A binder for this site on the chi subunit of Acidithiobacillus DNA polymerase III faced a mixed chemical problem. The target's strands presented hydrophobic side chains and exposed backbone, while the helical surface beside them carried arginine, lysine and tyrosine. A protein of 67 residues had to accommodate both kinds of surface.

Target sequence: MPVASFYTLPPTLLTAHEQRRGMCRVIAKVWQVMGEADILCPDTEAGQTLDDLLWTFQAGAFVPHARGAGEPVRIHENGAWPLQGKALVLCGLDKLPAPLPPCERLIDFIPVAEQLRGFARERYRQLKNAGFTMQVHPLEA

Starting binder sequence: MSQKEMDAYQAMIDYNIRTGLPELAIDVADQLLAEPGLTEADRQRLVELKAMAEKARREEQAAARNN

Co-folded model of the target and the binder:
Amino acid sequence: MPVASFYTLPPTLLTAHEQRRGMCRVIAKVWQVMGEADILCPDTEAGQTLDDLLWTFQAGAFVPHARGAGEPVRIHENGAWPLQGKALVLCGLDKLPAPLPPCERLIDFIPVAEQLRGFARERYRQLKNAGFTMQVHPLEA
Amino acid sequence: MSQKEMDAYQAMIDYNIRTGLPELAIDVADQLLAEPGLTEADRQRLVELKAMAEKARREEQAAARNN
């Protein structure tokens, strides 16, 4: 049974940059635990921002990543994603991919902004109704 | 689980109740209530938080029917 892990961004992370750094810490944990990850971003700007931040978010952290294929952590833009992956990380998507790519673990984030939380509520409901085992964690600042 | 970790989860449950995610808050409360070694004080607090989340979910559902 696949697992969906939701990380709740704390309201004390006031800027988008701070929130993205928190996401990077989770992505690093996913890589350390699972050995690979496919990250879905809504557009090229989001993908580039995340790509750049994964190099710099924490001194001494090393997450082997690239936009597209070629590294264990793969950033995907514009709705394209691999057919085969273990961990799927949703970064900034309003709606779940349709169809949902096969995965053992799906990682998602509950944002701070009120309008975006409505989208996250619907994603949570859809994954729960699809039979995922739901896990929820506070994101450490 | 440390008291610091429990405090963080309780704050998260309360925040999500107040900000439109009561079903998630219910699930977190149930997740924590299943932990071994939970103190009676923490158990009672989680039961109260779960009840608050269930009330919030009912209120959200009622508001949706009226719209």
């Amino acid at each position: 049974m696949p697992v969906a892990s939701f990380y709740t961004l704390p309201p004390t992370l006031l800027t988008a940059h701070e929130q993205r750094r928190g996401m990077c810490r989770v992505i690093a944990k996913v890589w350390q635990v699972m050995g690979e990850a496919d990250i879905l971003c809504p557009d090229t700007e989001a993908g580039q921002t995340l790509d750049d931040l994964l190099w710099t978010f924490q001194a001494g952290a090393f997450v082997p990543h690239a936009r597209g294929a070629g590294e264990p952590v793969r950033i995907h833009e514009n709705g394209a994603w691999p057919l085969q992956g273990k961990a799927l990380v949703l970064c900034g998507l309003d709606k779940l991919p349709a169809p949902l790519p096969p995965c053992e673990r799906l990682i998602d984030f509950i944002p701070v902004a009120e309008q975006l939380r409505g989208f996250a509520r619907e994603r949570y409901r859809q994954l729960k109704n699809a039979g995922f085992t739901m896990q929820v964690h506070p994101l450490e600042a | 689980m440390s008291q610091k970790e429990m405090d963080a989860y309780q704050a998260m449950i309360d925040y999500n109740i107040r900000t439109g995610l009561p079903e998630l808050a219910i699930d977190v409360a149930d997740q924590l209530l299943a932990e071994p070694g939970l103190t009676e004080a923490d158990r009672q607090r989680l039961v109260e938080l779960k009840a608050m989340a269930e009330k919030a979910r009912r209120e959200e559902q009622a508001a949706a029917r009226n719209n």

Nothing was measured in a laboratory: every structure and outcome below was computed. Throughout, T8, L9, P11 and residues numbered above 100 belong to the target, and all others to the binder.

In the starting model, binder helix 1 ran from target P138 to R117, the following loop met R121, and helix 2 lay across I110, Y124, K128 and V136. Helix 3 reached R121 through E60. Each design was made from the running best, initially this sequence, and compared with it.

## Design 1: L24I

When L24I was introduced, predicted binding improved greatly. In helix 2, isoleucine lay against target I110, Y124 and V136, just as leucine had. Elsewhere, binder Y9, Y15 and L21 gained packing contacts, while E23 lost its salt bridge to K128. Branching nearer the backbone may have seated the binder better on this hydrophobic patch. The change was carried forward.

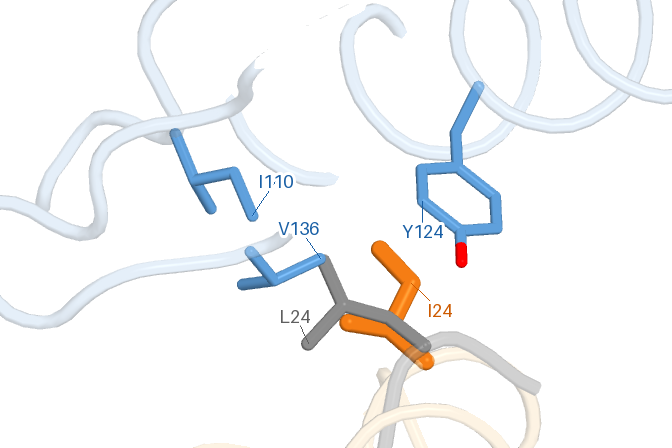
L24I beside target I110, Y124 and V136, with the old side chain in gray, the new in orange and target residues in blue. Here and below, any dashes link polar atoms that lie close in one sampled model; a bond that most other predictions lack is treated as absent in the text.

## Design 2: E23K+E60M

With E23K+E60M, the design ranked below the running best as a predicted binder. In helix 2, E23 had only grazed target R121, and lysine found no lasting partner. In helix 3, methionine reduced the E60 salt bridge with R121 to a glancing contact. Removing negative charge near this arginine was a plausible cause.

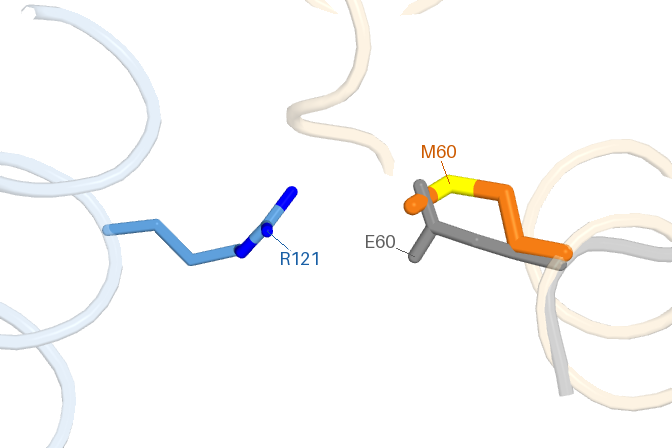
E60M beside target R121.

## Design 3: A8L+T19R

In this binder, A8L+T19R had little effect on predicted binding. In helix 1, L8 kept alanine's contact with target P138 and also reached E140. R19 exchanged threonine's side-chain hydrogen bond to R117 for one to the P111 backbone, while binder Y15 and N16 lost contacts with R117. Gains and losses may have cancelled, and neither change was kept.

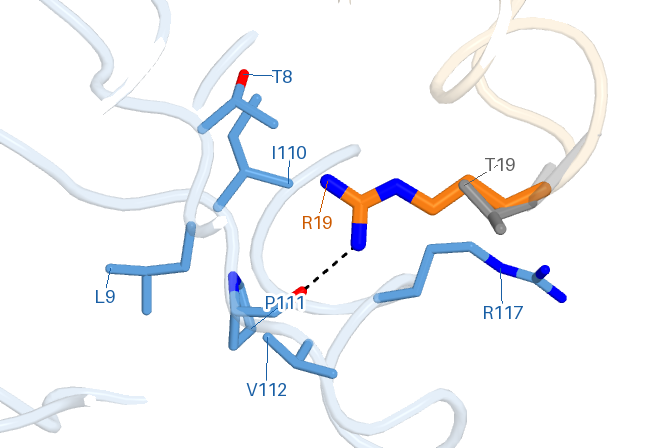
T19R near target I110, P111, V112 and R117.

## Design 4: Y9H+T19D

Introduced into the running best, Y9H+T19D produced a large loss in computed binding. In helix 1, histidine still touched target P138 but lacked tyrosine's hydrogen bond and packing with H137. Aspartate, despite its complementary charge, formed no salt bridge with R117 and lost threonine's hydrogen bonds to it. Binder Y15 also stopped packing against R117. Either change could have been responsible.

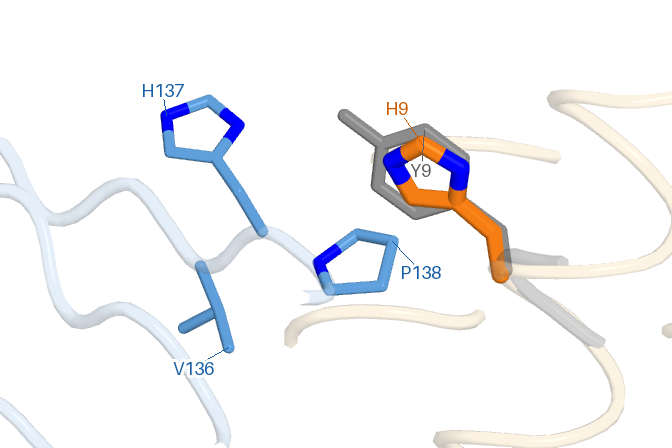
Y9H beside target V136, H137 and P138.

## Design 5: E23D+V28T

With E23D+V28T, the binder was predicted to grip the target better. The shorter aspartate formed a salt bridge with target R121, which glutamate had only brushed, suggesting that placement of the charge mattered. Further along helix 2, threonine preserved the similarly shaped valine's contact with V136, and binder Q31 gained a hydrogen bond to that residue's backbone. Both changes were carried forward, their separate contributions unknown.

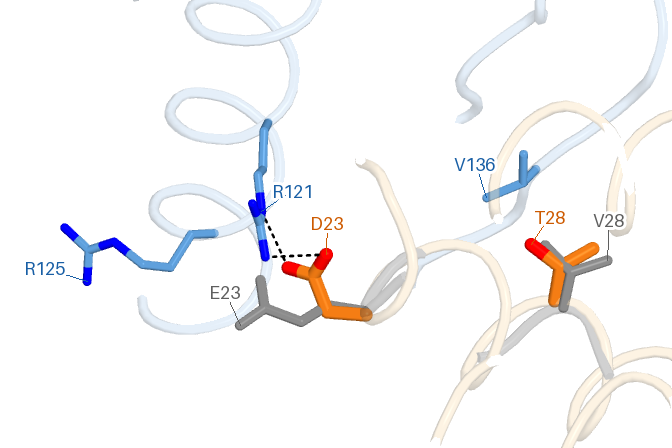
E23D+V28T with target R121, R125 and V136.

## Design 6: A8M+Y15I

Once A8M+Y15I was introduced, modelled binding weakened sharply. Methionine added a contact with target E140 to the existing one with P138. Y15, also in helix 1, had rested against target T8, P11 and R117 and hydrogen-bonded to R117, whereas isoleucine reached only P11. Losing the broad aromatic side chain seemed the likelier cause, although it was not tested alone.

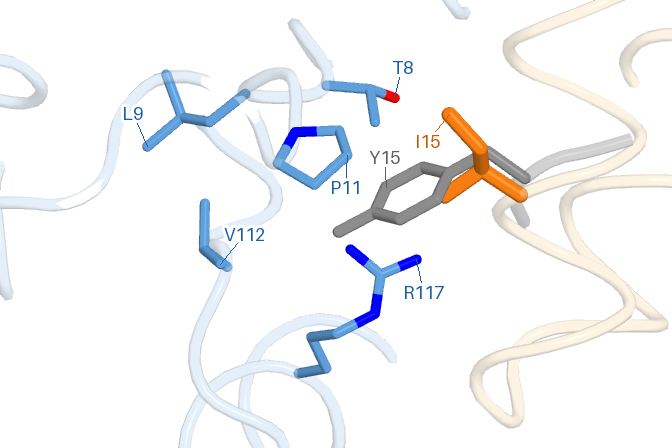
Y15I near target T8, P11 and R117.

## Design 7: T19Y+D27I

T19Y+D27I placed the design far below the running best in predicted binding. Y19 retained the backbone hydrogen bond to target R117 but not threonine's side-chain bond. In helix 2, isoleucine still touched Y124 but could replace neither aspartate's hydrogen bond to it nor the salt bridge to K128. Binder T28 also lost its packing with V136. A hydrocarbon at position 27 probably left polar target groups poorly satisfied.

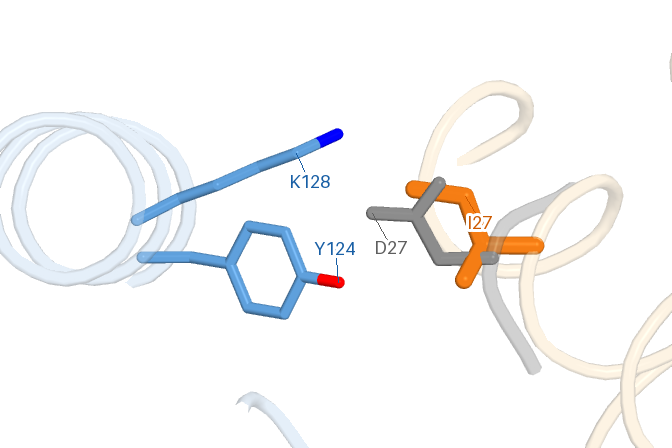
D27I beside target Y124 and K128.

## Design 8: Q31N+R57L

Q31N+R57L improved predicted binding. In helix 2, the shorter amide moved its hydrogen bond from the backbone of target V136 to that of M134. In helix 3, R57 had made no stable contact, and leucine only skimmed R121. Binder A8 lost its packing with P138. The gain may have reflected a better-placed amide, less positive charge near R121, or both. This design became the running best.

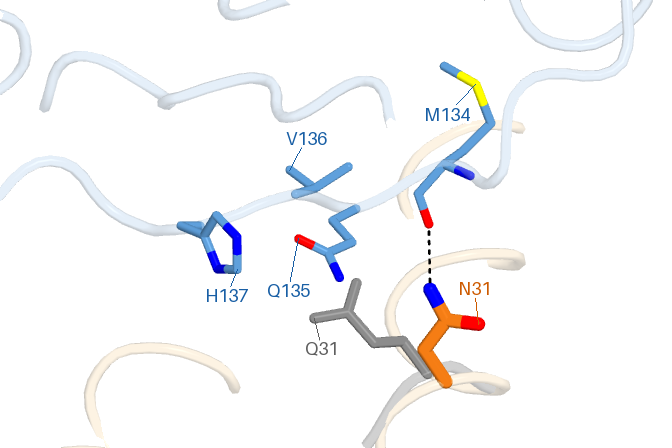
Q31N alongside target M134, Q135, V136 and H137.

## Design 9: I24L+T28W

In the running best, I24L+T28W caused a large loss in modelled binding. Leucine kept isoleucine's contacts with target I110 and Y124 but lost R121 and V136. Where T28 had scarcely reached V136, tryptophan spread over Q135, V136 and H137 and hydrogen-bonded to the V136 backbone. Design 1 suggested that restoring leucine was costly, so tryptophan's own effect remained uncertain.

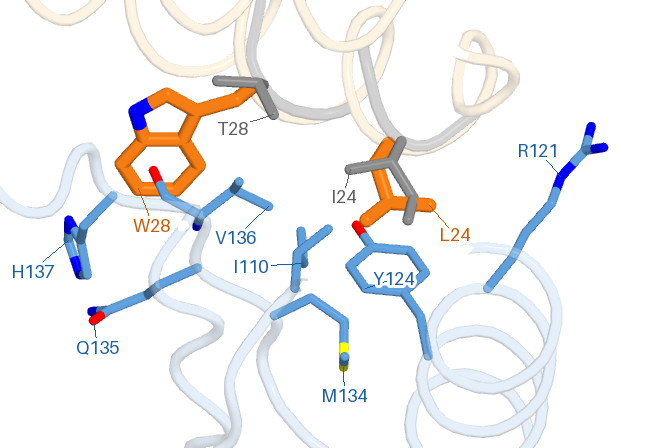
I24L+T28W with target I110, R121, Y124, Q135, V136 and H137.

## Design 10: L21D

With L21D, the binder's predicted grip was far worse. This loop leucine had nestled against target I110, R117 and R121. Aspartate traded that packing for a salt bridge to R121, and binder Y15 and N16 lost their hold on R117, although A8 regained P138. Arginine has a hydrocarbon stem as well as a charged tip, and covering these stems and I110 apparently mattered more here than pairing charges.

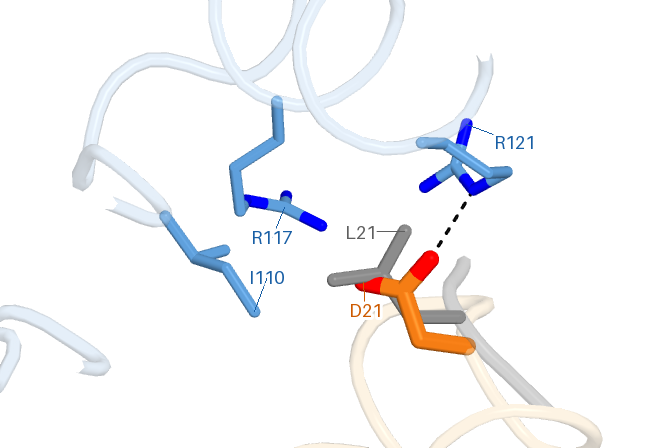
L21D among target I110, R117 and R121.

## Design 11: Q10L+N16L

After Q10L+N16L was introduced, computed binding stayed about the same. Position 10 in helix 1 made no persistent contact in either form. L16 gave up asparagine's hydrogen bond to target R117 for faint contacts with T8, I110 and V136. Binder Y15 and T19 also lost interactions with R117, while A8 gained P138. The contacts did not explain why these losses cost so little. Neither change was kept.

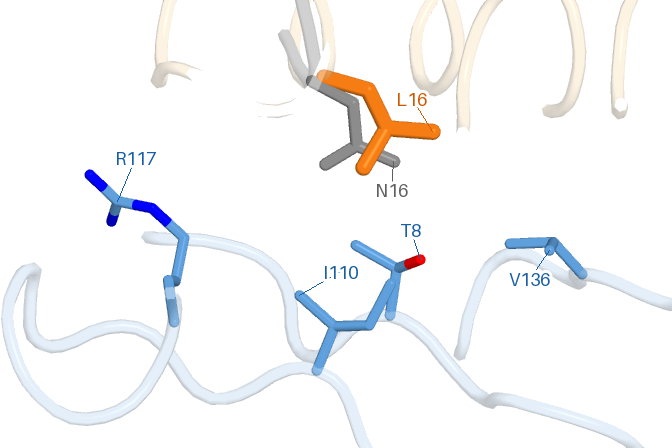
N16L near target T8, I110, R117 and V136.

## Design 12: T19Y+N31M

With T19Y+N31M, the design ranked alongside the running best as a predicted binder. Y19 again hydrogen-bonded to target R117 only through its backbone. Methionine replaced the N31 hydrogen bond to the M134 backbone with packing against Q135. The pair was not retained, but tolerance of tyrosine here pointed toward D27I as the main liability in design 7.

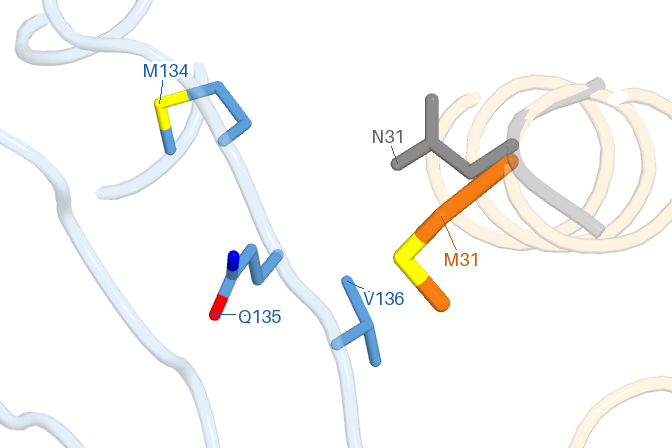
N31M beside target M134, Q135 and V136.

## Design 13: D23N+E60D

In this binder, D23N+E60D impaired predicted binding. Neutral asparagine still touched target R121 and hydrogen-bonded to it, but could not form aspartate's salt bridge. At position 60, aspartate kept the charge yet lost contact with R121, probably because it was a methylene shorter. The arginine seemed to favor acidic partners within reach.

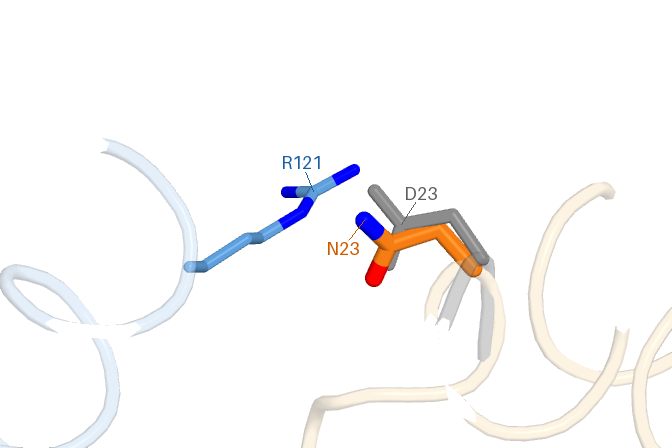
D23N beside target R121.

## Design 14: Y9M+Q10F

Y9M+Q10F produced no clear net change in computed binding and was set aside. Methionine preserved the contact with target P138 but lost tyrosine's interactions with H137, while F10, like glutamine, stayed out of the interface. The H137 interactions therefore appeared dispensable, which cast suspicion on T19D in design 4 without clearing histidine.

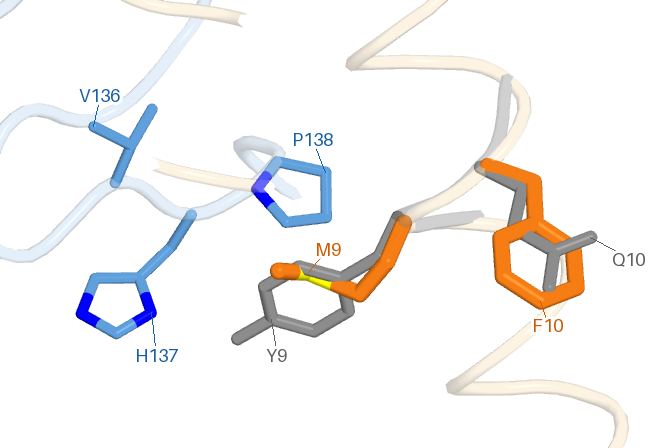
Y9M+Q10F with target V136, H137 and P138.

## Design 15: L21Y+D23P

Carrying L21Y+D23P, the binder was expected to hold the target far less well. Tyrosine kept leucine's packing partners and added a hydrogen bond to the target R117 backbone, but binder Y15 and N16 lost their R117 contacts. Proline touched R121 without aspartate's salt bridge. Crowding by the ring, the missing charge or proline's constraint on helix 2 could each have contributed.

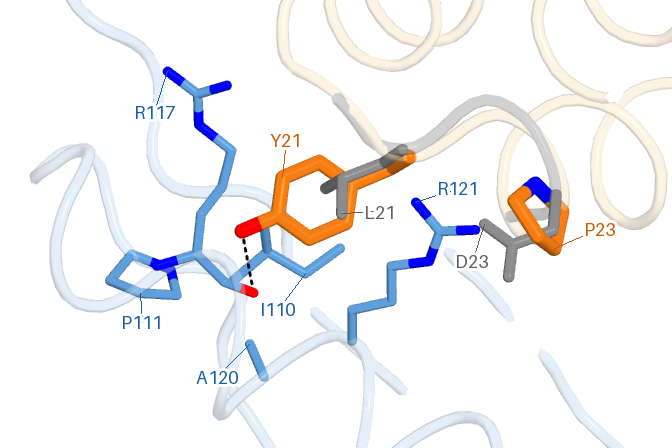
L21Y+D23P near target I110, R117, A120 and R121.

## Design 16: A8L

When A8L was introduced alone, predicted binding remained much the same. Leucine, like alanine, made only marginal contact with target P138. Extra hydrophobic bulk at this edge of the interface apparently found little to cover, and alanine was retained.

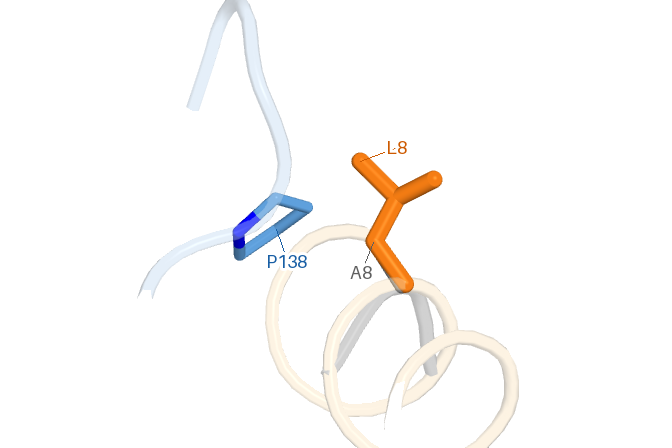
A8L beside target P138.

## Design 17: L21D+E60Q

With L21D+E60Q, modelled binding fell far below that of the running best. D21 formed salt bridges with target R117 and R121 but abandoned leucine's packing against I110 and R117. Glutamine lost the E60 salt bridge to R121. Backbone hydrogen bonds around binder T19 and G20 were rearranged or lost, and binder E5 approached the like-charged E140. As in design 10, new ion pairs seemed a poor exchange for leucine.

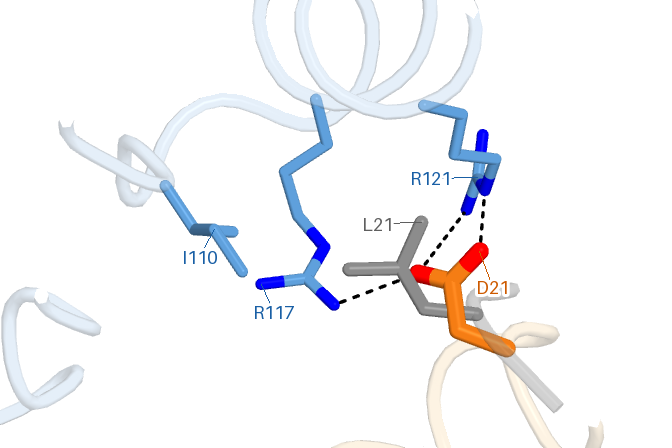
L21D with target I110, R117 and R121.

## Design 18: E60W

On its own, E60W weakened predicted binding. Tryptophan found no stable contact in place of the salt bridge to target R121, and the backbone of binder G20 lost its hydrogen bond to the same arginine. Consistent with designs 2, 13 and 17, this suggested that glutamate contributed directly and perhaps also held R121 against the binder's loop.

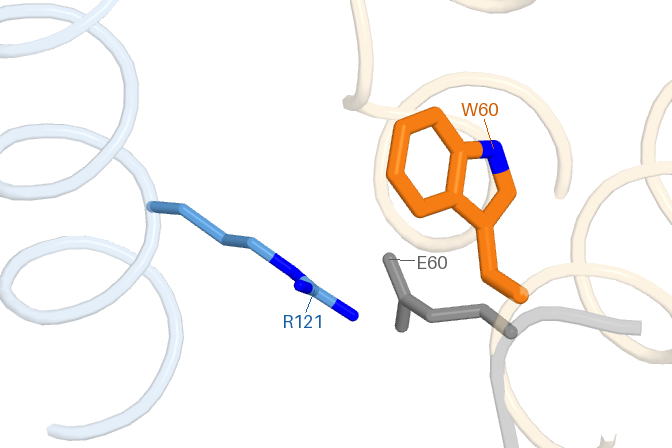
E60W beside target R121.

## Design 19: N16Y+T19Q

Introduced into the running best, N16Y+T19Q brought a large loss in predicted binding. Y16 exchanged asparagine's bond to target R117 for a hydrogen bond to T8 and packing against T8, I110 and V136. Q19 bonded to R117 through its side chain but no longer through its backbone. Binder Y15 lost R117, and L21 lost I110. The new ring may have displaced its neighbors, although the changes were not separated.

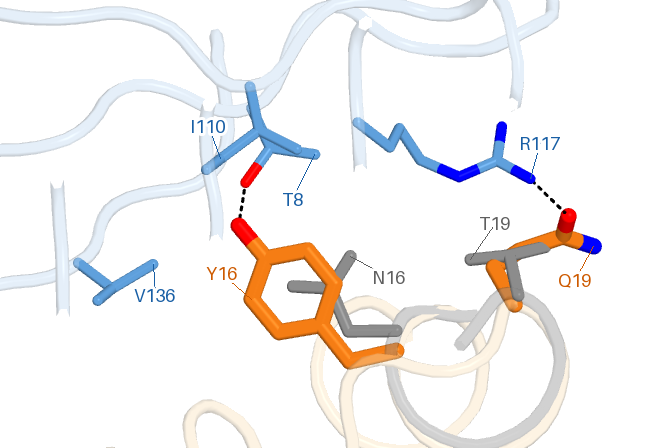
N16Y+T19Q with target T8, I110, R117 and V136.

## What the predictions favored

Design 8 was the best overall, combining E23D+L24I+V28T+Q31N+R57L. It ranked far above the start in predicted binding, and its interface was modelled with confidence.

Final binder sequence: MSQKEMDAYQAMIDYNIRTGLPDIAIDTADNLLAEPGLTEADRQRLVELKAMAEKALREEQAAARNN

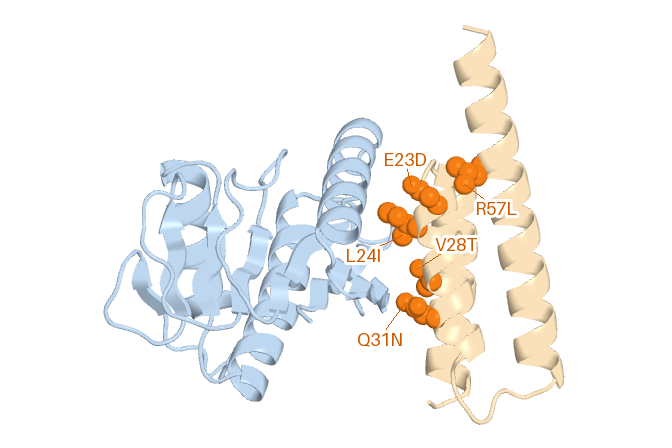
The final complex, with the target in pale blue, the binder in pale orange and side chains that differ from the start as orange spheres.

The predictions favored a hydrophobic center of a particular shape: leucine at binder position 21 against target I110, R117 and R121, and isoleucine at 24 against I110, R121, Y124 and V136. Around it they favored well-placed acids, with D23 and E60 pairing with R121, and D27 engaging Y124 and K128. Single changes supported the preferences at 21, 24 and 60, while the others rested on paired changes.

In helix 1, the models appeared to prefer aromatic Y15 over target T8, P11 and R117. Binder M12 also lay in the interface but was never varied. N16, T19 and N31 supplied hydrogen bonds, yet each tolerated some replacement, as did positions 8, 9 and 10.

The changes to avoid were aspartate at 21, leucine at 24 and replacement of E60, and probably also loss of the acids at 23 and 27, a smaller side chain at 15, or bulky rings at 16 and 21. Added contacts tended not to help predicted binding when they came at the expense of the central packing.